Designing a minibinder against a Paenibacillus helix-turn-helix protein

The target is a helix-turn-helix domain-containing protein from Paenibacillus, a member of a broad family whose best-known job is binding DNA. The binder is a minibinder, a small protein of 64 residues folded into three helices. Every structure and every effect on binding described here was computed by a structure prediction model judging the interface; nothing was measured.

Target sequence: MINLKNIMVSIGQTIKNYRKKRGWSQEELGHQSGLHTTYIGKLERAEKVCSVEVLAKITESFEVSLTEFFSHIQSPNISESEERLLKITNEIRFMEKKEQERVLKIIELILEGY

Starting binder sequence: SMSIAELLRLLLNVARLLVGENPEAGRELDDVRRRMAETDVDRDRAAARRFTREIVAIVERYRN

Predicted starting complex, target first:
Amino acid sequence: MINLKNIMVSIGQTIKNYRKKRGWSQEELGHQSGLHTTYIGKLERAEKVCSVEVLAKITESFEVSLTEFFSHIQSPNISESEERLLKITNEIRFMEKKEQERVLKIIELILEGY
Amino acid sequence: SMSIAELLRLLLNVARLLVGENPEAGRELDDVRRRMAETDVDRDRAAARRFTREIVAIVERYRN
């Protein structure tokens, strides 16, 4: 079941994350996107529904595609087991390749019965 | 603590990271994932070991 509020929260958090990665205030994002600062704040706090046109302006300011932007939107109906696996996978994603290979080997050894 | 099924899914996720965006490797890993979903690996240790070996073999084949 999809909850509109959860989607709005995910979109708002993703906007905030991209803004902070660029070192921008909400005011600076507003300037770059042609949107009012108060509106940016409302979107980040999930107080307004983001239209596709507004999202296009925001993602264009970040120089990312809508497809890439939505790749970071989390499903609100993930089971506890799936959520745990996602969190661990994200931690491993940022490891260097040699460390990822070591993790693979450790998991392999555990699964082989050690 | 993680079950055998969860560990296999984690292994599969790490394998995906290591092979990157290779579409052939991705299809092979997706096939393993589908077959794992149809198997009670928590009750079939031989199947769990076979999936493990399949996943590792895919990584070795496509990492180069």

In the starting design, the binder's helix 1 lies along a greasy stretch of the target running from L85 to L111. Binder residues L7, L8, L10, L11, V14, L17 and L18 supply most of the nonpolar contact. Around them sit polar ones: E6 pairs with the target's R84 and hydrogen-bonds to S81, and N13 hydrogen-bonds to T89. Helix 3 covers the far end, where T52, V56 and V59 pack on E108, L111 and L104, while R49 and R53 hold on to E112. Helix 2 stays mostly away from the target. Each mutant below starts from the best design so far.

The first mutant combines V14->L in helix 1 with T52->P in helix 3. Its predicted affinity is far lower, so the starting design stays. V14 had packed on the target's I92 and L104, and T52 on E108 and L111. The model can't place the mutant with confidence, so no new contacts can be read. Proline tends to break helices, which makes T52->P a likely culprit, but the pair can't be separated.

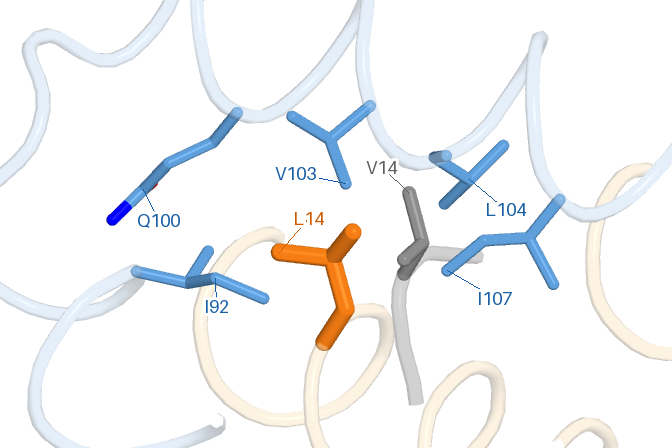
Close-up of V14->L, with the old side chain in gray, the new one in orange and target residues I92, Q100, V103, L104 and I107 in blue. Here and below, any dashes link polar atoms that lie close in one sampled model; the description keeps to bonds found in a majority of the models.

The next mutant has a single change, I4->Y, near the start of helix 1. It is expected to bind about as well as before, and it is not carried forward. I4 only grazes the target's L111, whereas Y4 rests against it properly. The added contact brings no predicted gain, perhaps because the tyrosine's polar hydroxyl offsets some of the benefit of its ring.

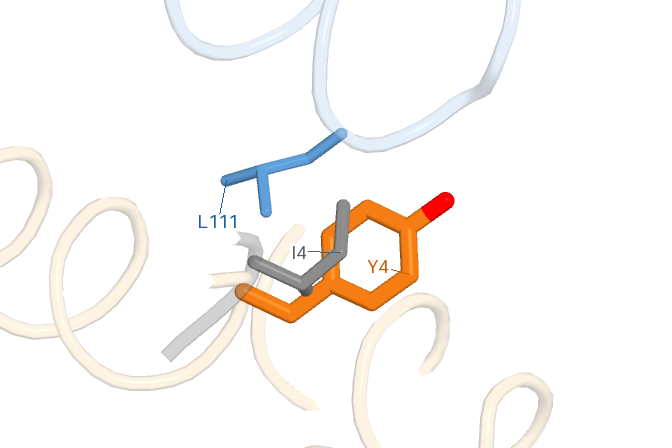
Close-up of I4->Y beside target residue L111.

Another mutant pairs E6->P at the start of helix 1 with R63->M in the loop at the binder's tail. The predicted binding is essentially unchanged, and the best design so far stays as it was. P6 gives up the bonds to S81 and R84 and just brushes L85. M63 loses the salt bridge to the target's E101 but packs on K97 and E101, and L7 picks up contact with I110. The new nonpolar contacts may roughly pay for the lost charge pairs.

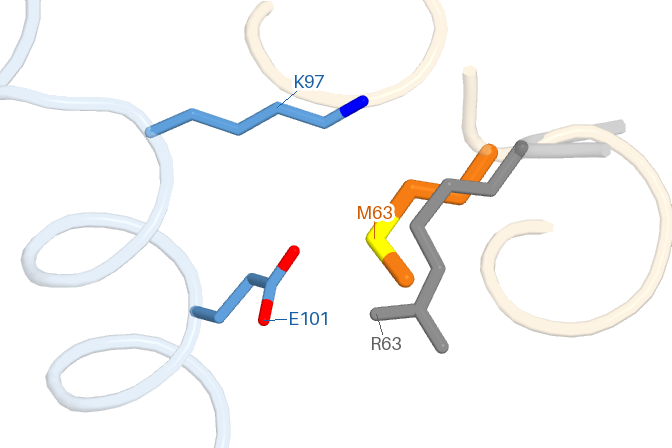
Close-up of R63->M near target residues K97 and E101.

Next come L7->F in helix 1 and R45->E in helix 3. This mutant is predicted to destabilize the complex severely, and it is dropped. L7 had packed on L111, and R45 had sat close to G113 at the target's tail. With no trustworthy placement for the mutant, the contacts can't explain the loss. Phenylalanine is bulkier than leucine and glutamate reverses arginine's charge, so either change could be to blame.

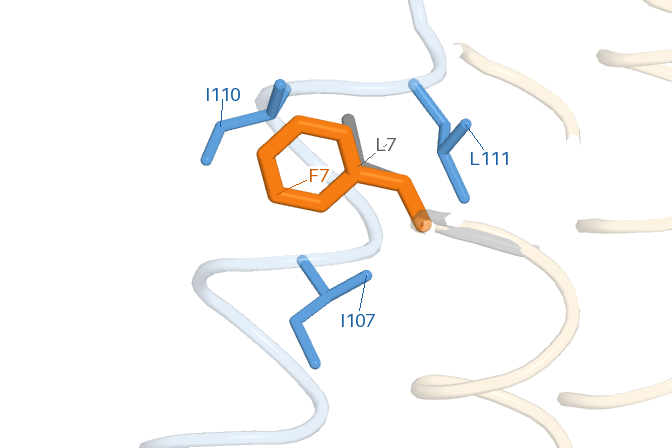
Close-up of L7->F, with the mutant laid onto the earlier design's pose, near target residues I107, I110 and L111.

The following mutant carries N22->D in the loop after helix 1 and R33->E in helix 2. It is predicted to bind more tightly and becomes the best design so far. Neither position touches the target steadily before or after, so the contacts don't explain the gain. Both changes make the binder more acidic, which may suit basic target residues nearby, such as K42, R45 and K48, even without direct contact.

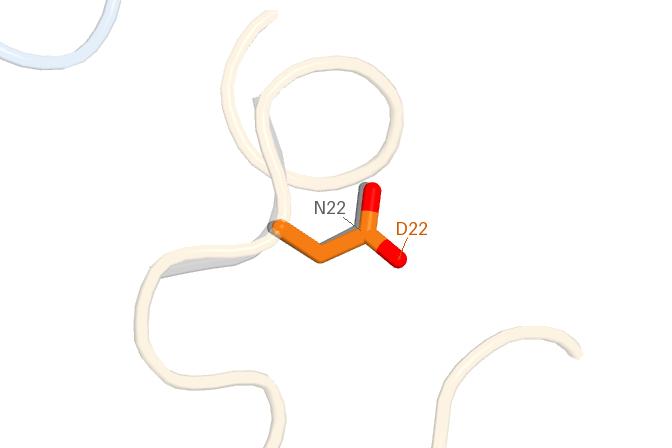
Close-up of N22->D, with the old binder laid onto the new pose; no target residue is close enough to be drawn.

In helix 1, the next mutant changes L11->N and R16->E together. It is expected to be a weaker binder, so neither change is kept. L11 had packed on L104, I107 and L111; N11 keeps only I107. E16 gains a salt bridge to the target's K16, and a few contacts appear elsewhere, yet the total still falls. The likeliest reason is a polar asparagine in a greasy spot, though the two changes were not tested apart.

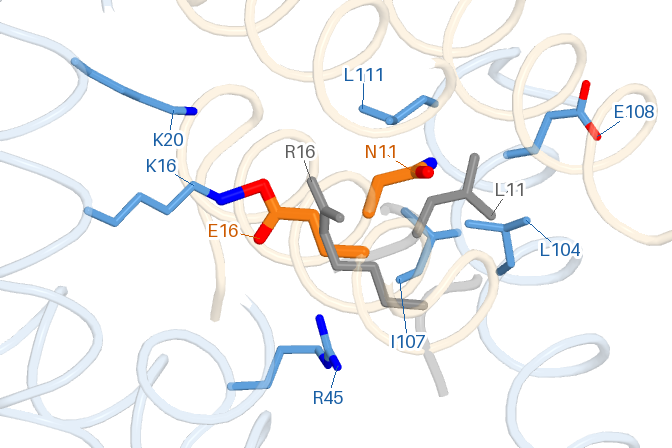
Close-up of L11->N and R16->E near target residues K16, K20, R45, L104, I107, E108 and L111.

One mutant has V14->P alone, in the middle of helix 1. The modelled interaction gets much weaker, and the change is not carried forward. V14 had packed on I92 and L104, but the mutant has no reliable pose in which to look for replacements. Proline can't make the usual backbone hydrogen bond inside a helix, so it probably disturbs the very helix that carries most of the interface.

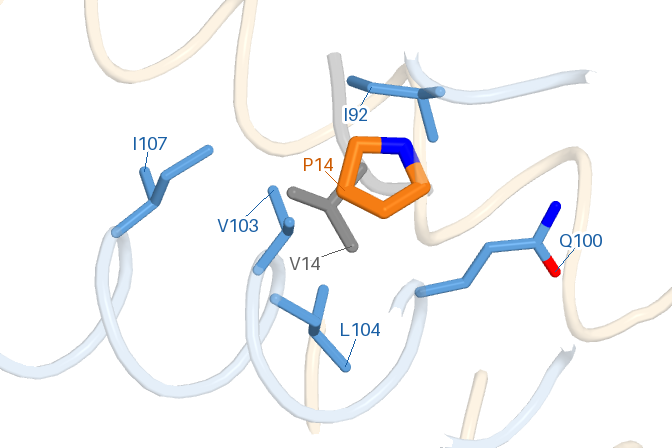
Close-up of V14->P near target residues I92, Q100, V103, L104 and I107.

Three changes arrive together in the next mutant: E6->Q and A15->Y in helix 1, and V56->R in helix 3. Its predicted affinity is far lower, and the best design so far stands. E6 had bonded to S81 and R84, A15 had come near L104, and V56 had packed on E108. The model finds no dependable arrangement for the mutant. Glutamine lacks the charge that pairs with R84, but the larger tyrosine and arginine may matter as much, and nothing here separates them.

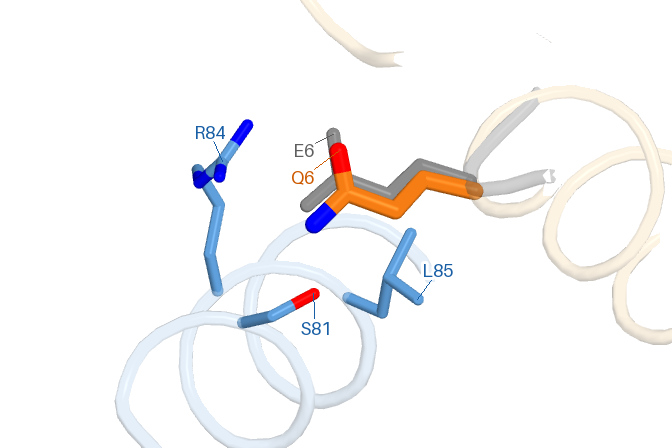
Close-up of E6->Q, with the mutant laid onto the earlier design's pose, near target residues S81, R84 and L85.

The change L10->A, again in helix 1, is tried alone. It is predicted to weaken binding greatly, and the leucine stays. L10 had packed on L85, I88 and I107 together; A10 loses I88 and only skims the other two. E6 gains some contact with S81, which doesn't compensate. The simplest reading is that alanine is too small to fill this nonpolar pocket.

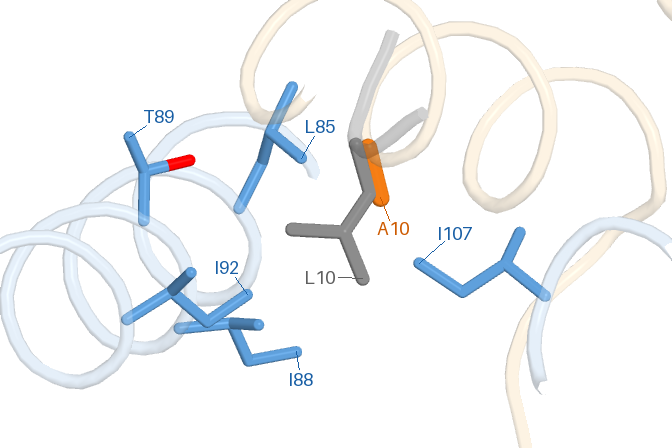
Close-up of L10->A near target residues L85, I88, T89, I92 and I107.

One position along, R9->Q is also made alone. This mutant is expected to be a stronger binder and becomes the best design so far. Both R9 and Q9 pack on the target's L85, so the contact itself hardly differs. The charge does: an uncharged glutamine probably sits more comfortably against a leucine than a charged arginine.

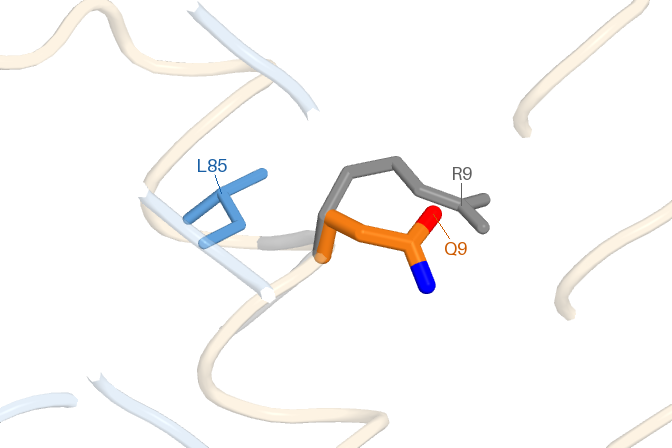
Close-up of R9->Q against target residue L85.

The next mutant changes three helix 1 residues: Q9->Y, N13->L and L18->M. The modelled interaction gets much weaker, and all three are set aside. Y9 loses most of the packing on L85, L13 still packs on T89 but gives up the hydrogen bond to it, and M18 keeps Q100, E101 and L104 while losing K97. Leucine has no polar group to offer T89, which may be part of the cost, but the shares can't be divided.

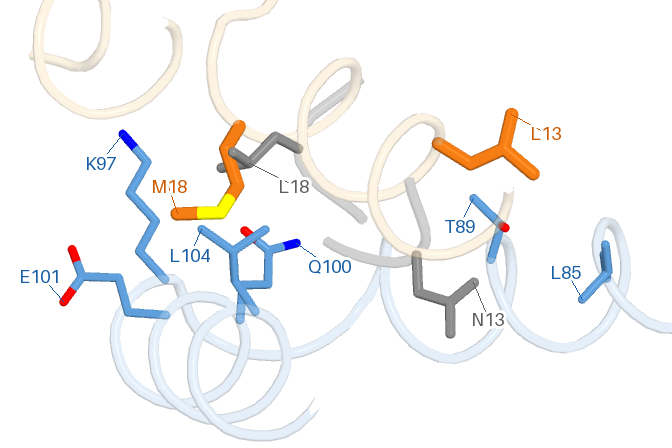
Close-up of N13->L and L18->M near target residues L85, T89, K97, Q100, E101 and L104.

L8->A is a single change near the start of helix 1. Predicted affinity holds level, and the best design so far keeps its leucine. L8 had packed on L111, and the shorter A8 only just reaches it. Since L7 and L11 also cover L111, the contact lost here is probably one the design can spare.

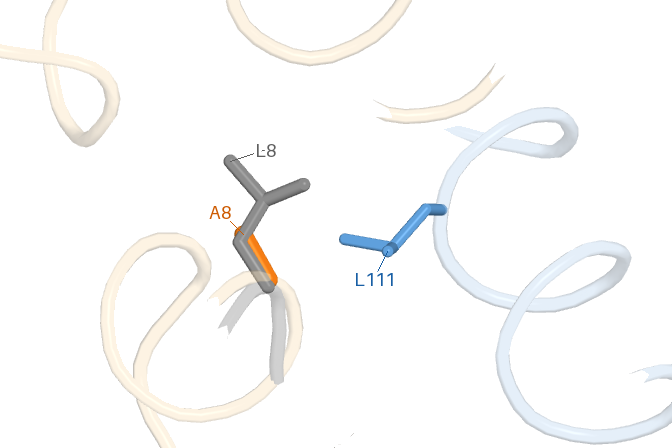
Close-up of L8->A near target residue L111, with the old binder laid onto the new pose.

Another mutant joins E6->R in helix 1 to R45->Y in helix 3. It is predicted to bind far more weakly and is not carried forward. E6 had bonded to S81 and R84 and packed on L85; R6 keeps only S81. R45 had hydrogen-bonded to the backbone of G113 and Y114 at the target's tail, and Y45 only packs on Y114. Placing a positive charge near the target's R84 looks unfavourable, though the loss at position 45 may contribute too.

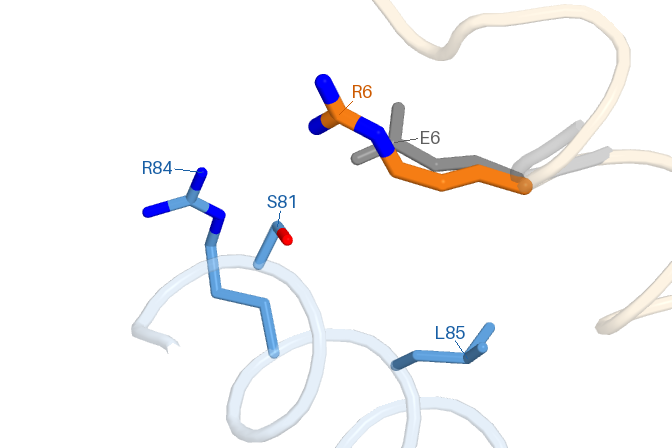
Close-up of E6->R near target residues S81, R84 and L85.

Helix 3 takes three changes at once in the next mutant: R45->I, R49->Y and R53->Q. The complex is predicted to be strongly destabilized, so the arginines stay. R45 and R49 had both hydrogen-bonded to backbone at the target's tail; I45 merely packs on Y114, and Y49 on E112. Q53 loses even the light contact R53 had with E112. Losing positive, hydrogen-bonding side chains beside the acidic E112 probably hurts, but no single arginine can be singled out.

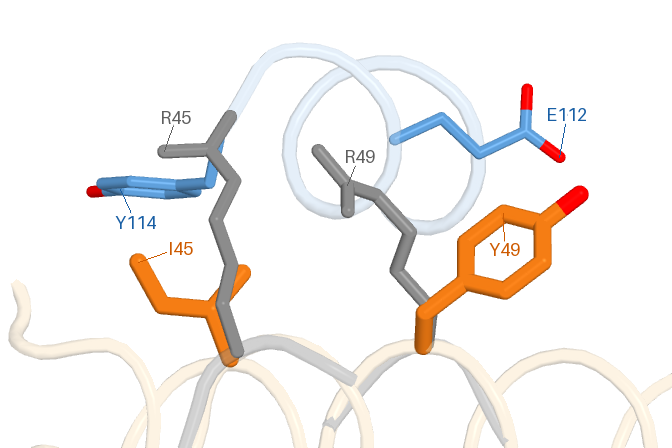
Close-up of R45->I and R49->Y near target residues E112 and Y114, with the old binder laid onto the new pose.

N13->L returns in the next mutant, now with T52->I in helix 3. Predicted affinity drops sharply, and neither change is kept. N13 had hydrogen-bonded to T89, and T52 had packed on E108 and L111. The model offers no firm pose for the mutant, so its contacts are unknown. This again fits a need for a polar residue facing T89, but T52->I could be responsible instead.

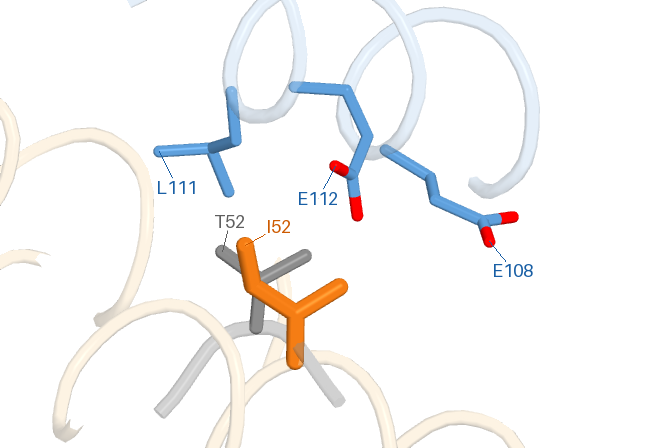
Close-up of T52->I near target residues E108, L111 and E112.

Three more helix 1 changes come together next: E6->F, L17->I and L18->I. This mutant is predicted to stabilize the complex and becomes the best design so far. F6 trades the bonds to S81 and R84 for packing on R84, L85 and I88. I17 keeps its contacts with I92 and R93, while I18 holds Q100, E101 and L104 but lets go of K97. The clearest new contact is the aromatic ring on L85 and I88, a plausible source of the gain, though the changes were never tested apart.

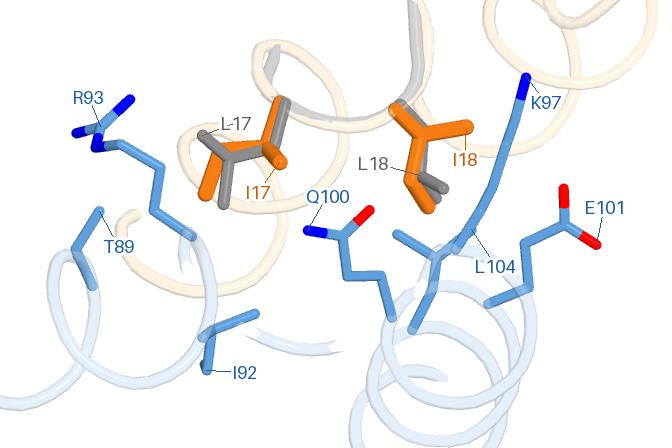
Close-up of L17->I and L18->I near target residues T89, I92, R93, K97, Q100, E101 and L104, with the old binder laid onto the new pose.

The single change E33->I, in helix 2, follows. It is expected to bind more weakly, and the glutamate stays. E33 had come just within reach of the target's R45, while I33 has no steady contact. R16 also loses its contact with R45, and I17 its packing on I92. Isoleucine carries no negative charge to attract R45, which may explain the drop.

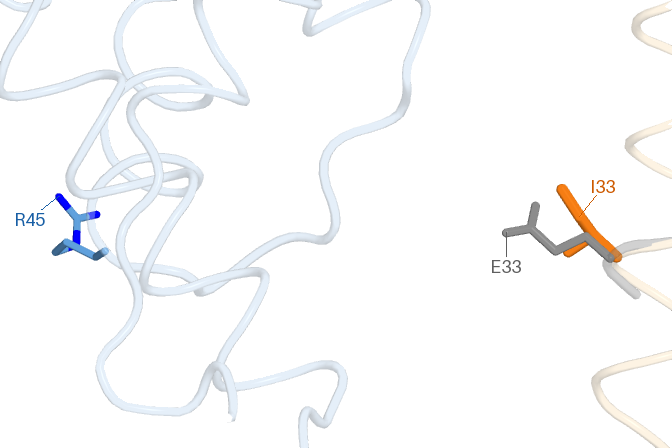
Close-up of E33->I near target residue R45.

The overall best is therefore the mutant with E6->F, L17->I and L18->I, built on N22->D, R33->E and R9->Q. Its predicted affinity is far higher than the starting design's, and the model is confident of its interface.

Final binder sequence: SMSIAFLLQLLLNVARIIVGEDPEAGRELDDVERRMAETDVDRDRAAARRFTREIVAIVERYRN

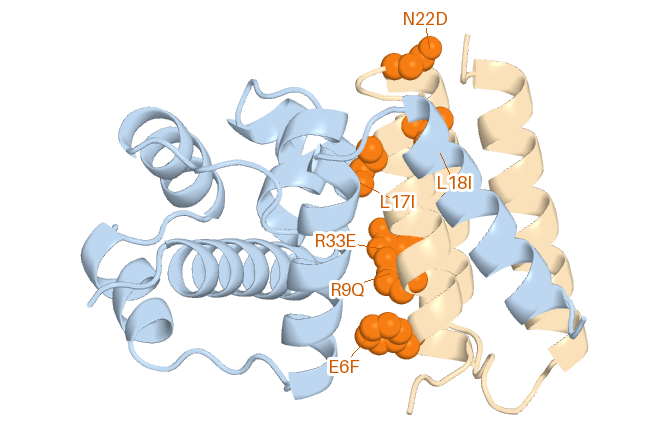
The whole final complex, with the target in pale blue, the binder in pale orange, and the side chains that differ from the start as orange spheres.

What does this target want from a binder? Above all, the predictions favor an unbroken, mostly nonpolar helix along L85, I88, I92, L104, I107 and L111. Position 10 needs a large nonpolar side chain, since alanine alone costs a great deal, and position 14 should not be proline. Leucine at 11 looks valuable too, although asparagine was tried there only alongside another change. Position 8 is more forgiving: alanine does about as well as leucine. At position 4, tyrosine and isoleucine come out level.

Polar residues matter at the edges. Glutamine is favored over arginine at position 9, against L85. Asparagine at 13 is worth keeping for its hydrogen bond to T89, as leucine there appears in two much weaker mutants, each with other changes. Position 6 seems to accept phenylalanine, which came in a successful group, while arginine facing R84 looks risky.

In helix 3, arginines 49 and 53 hold the target's tail around E112 in the final model, and T52 packs on E108 and L111. Replacements at these positions did badly, but always in company, so the advice is to keep them rather than to count any one as essential. Arginine at 45 deserves the same caution, though its contacts are less constant. Finally, the predictions favor negative charge on the side facing the target's K42, R45 and K48: glutamate at 33 does better than isoleucine, and E21 and D30 form salt bridges to K48 and R45 in the final model.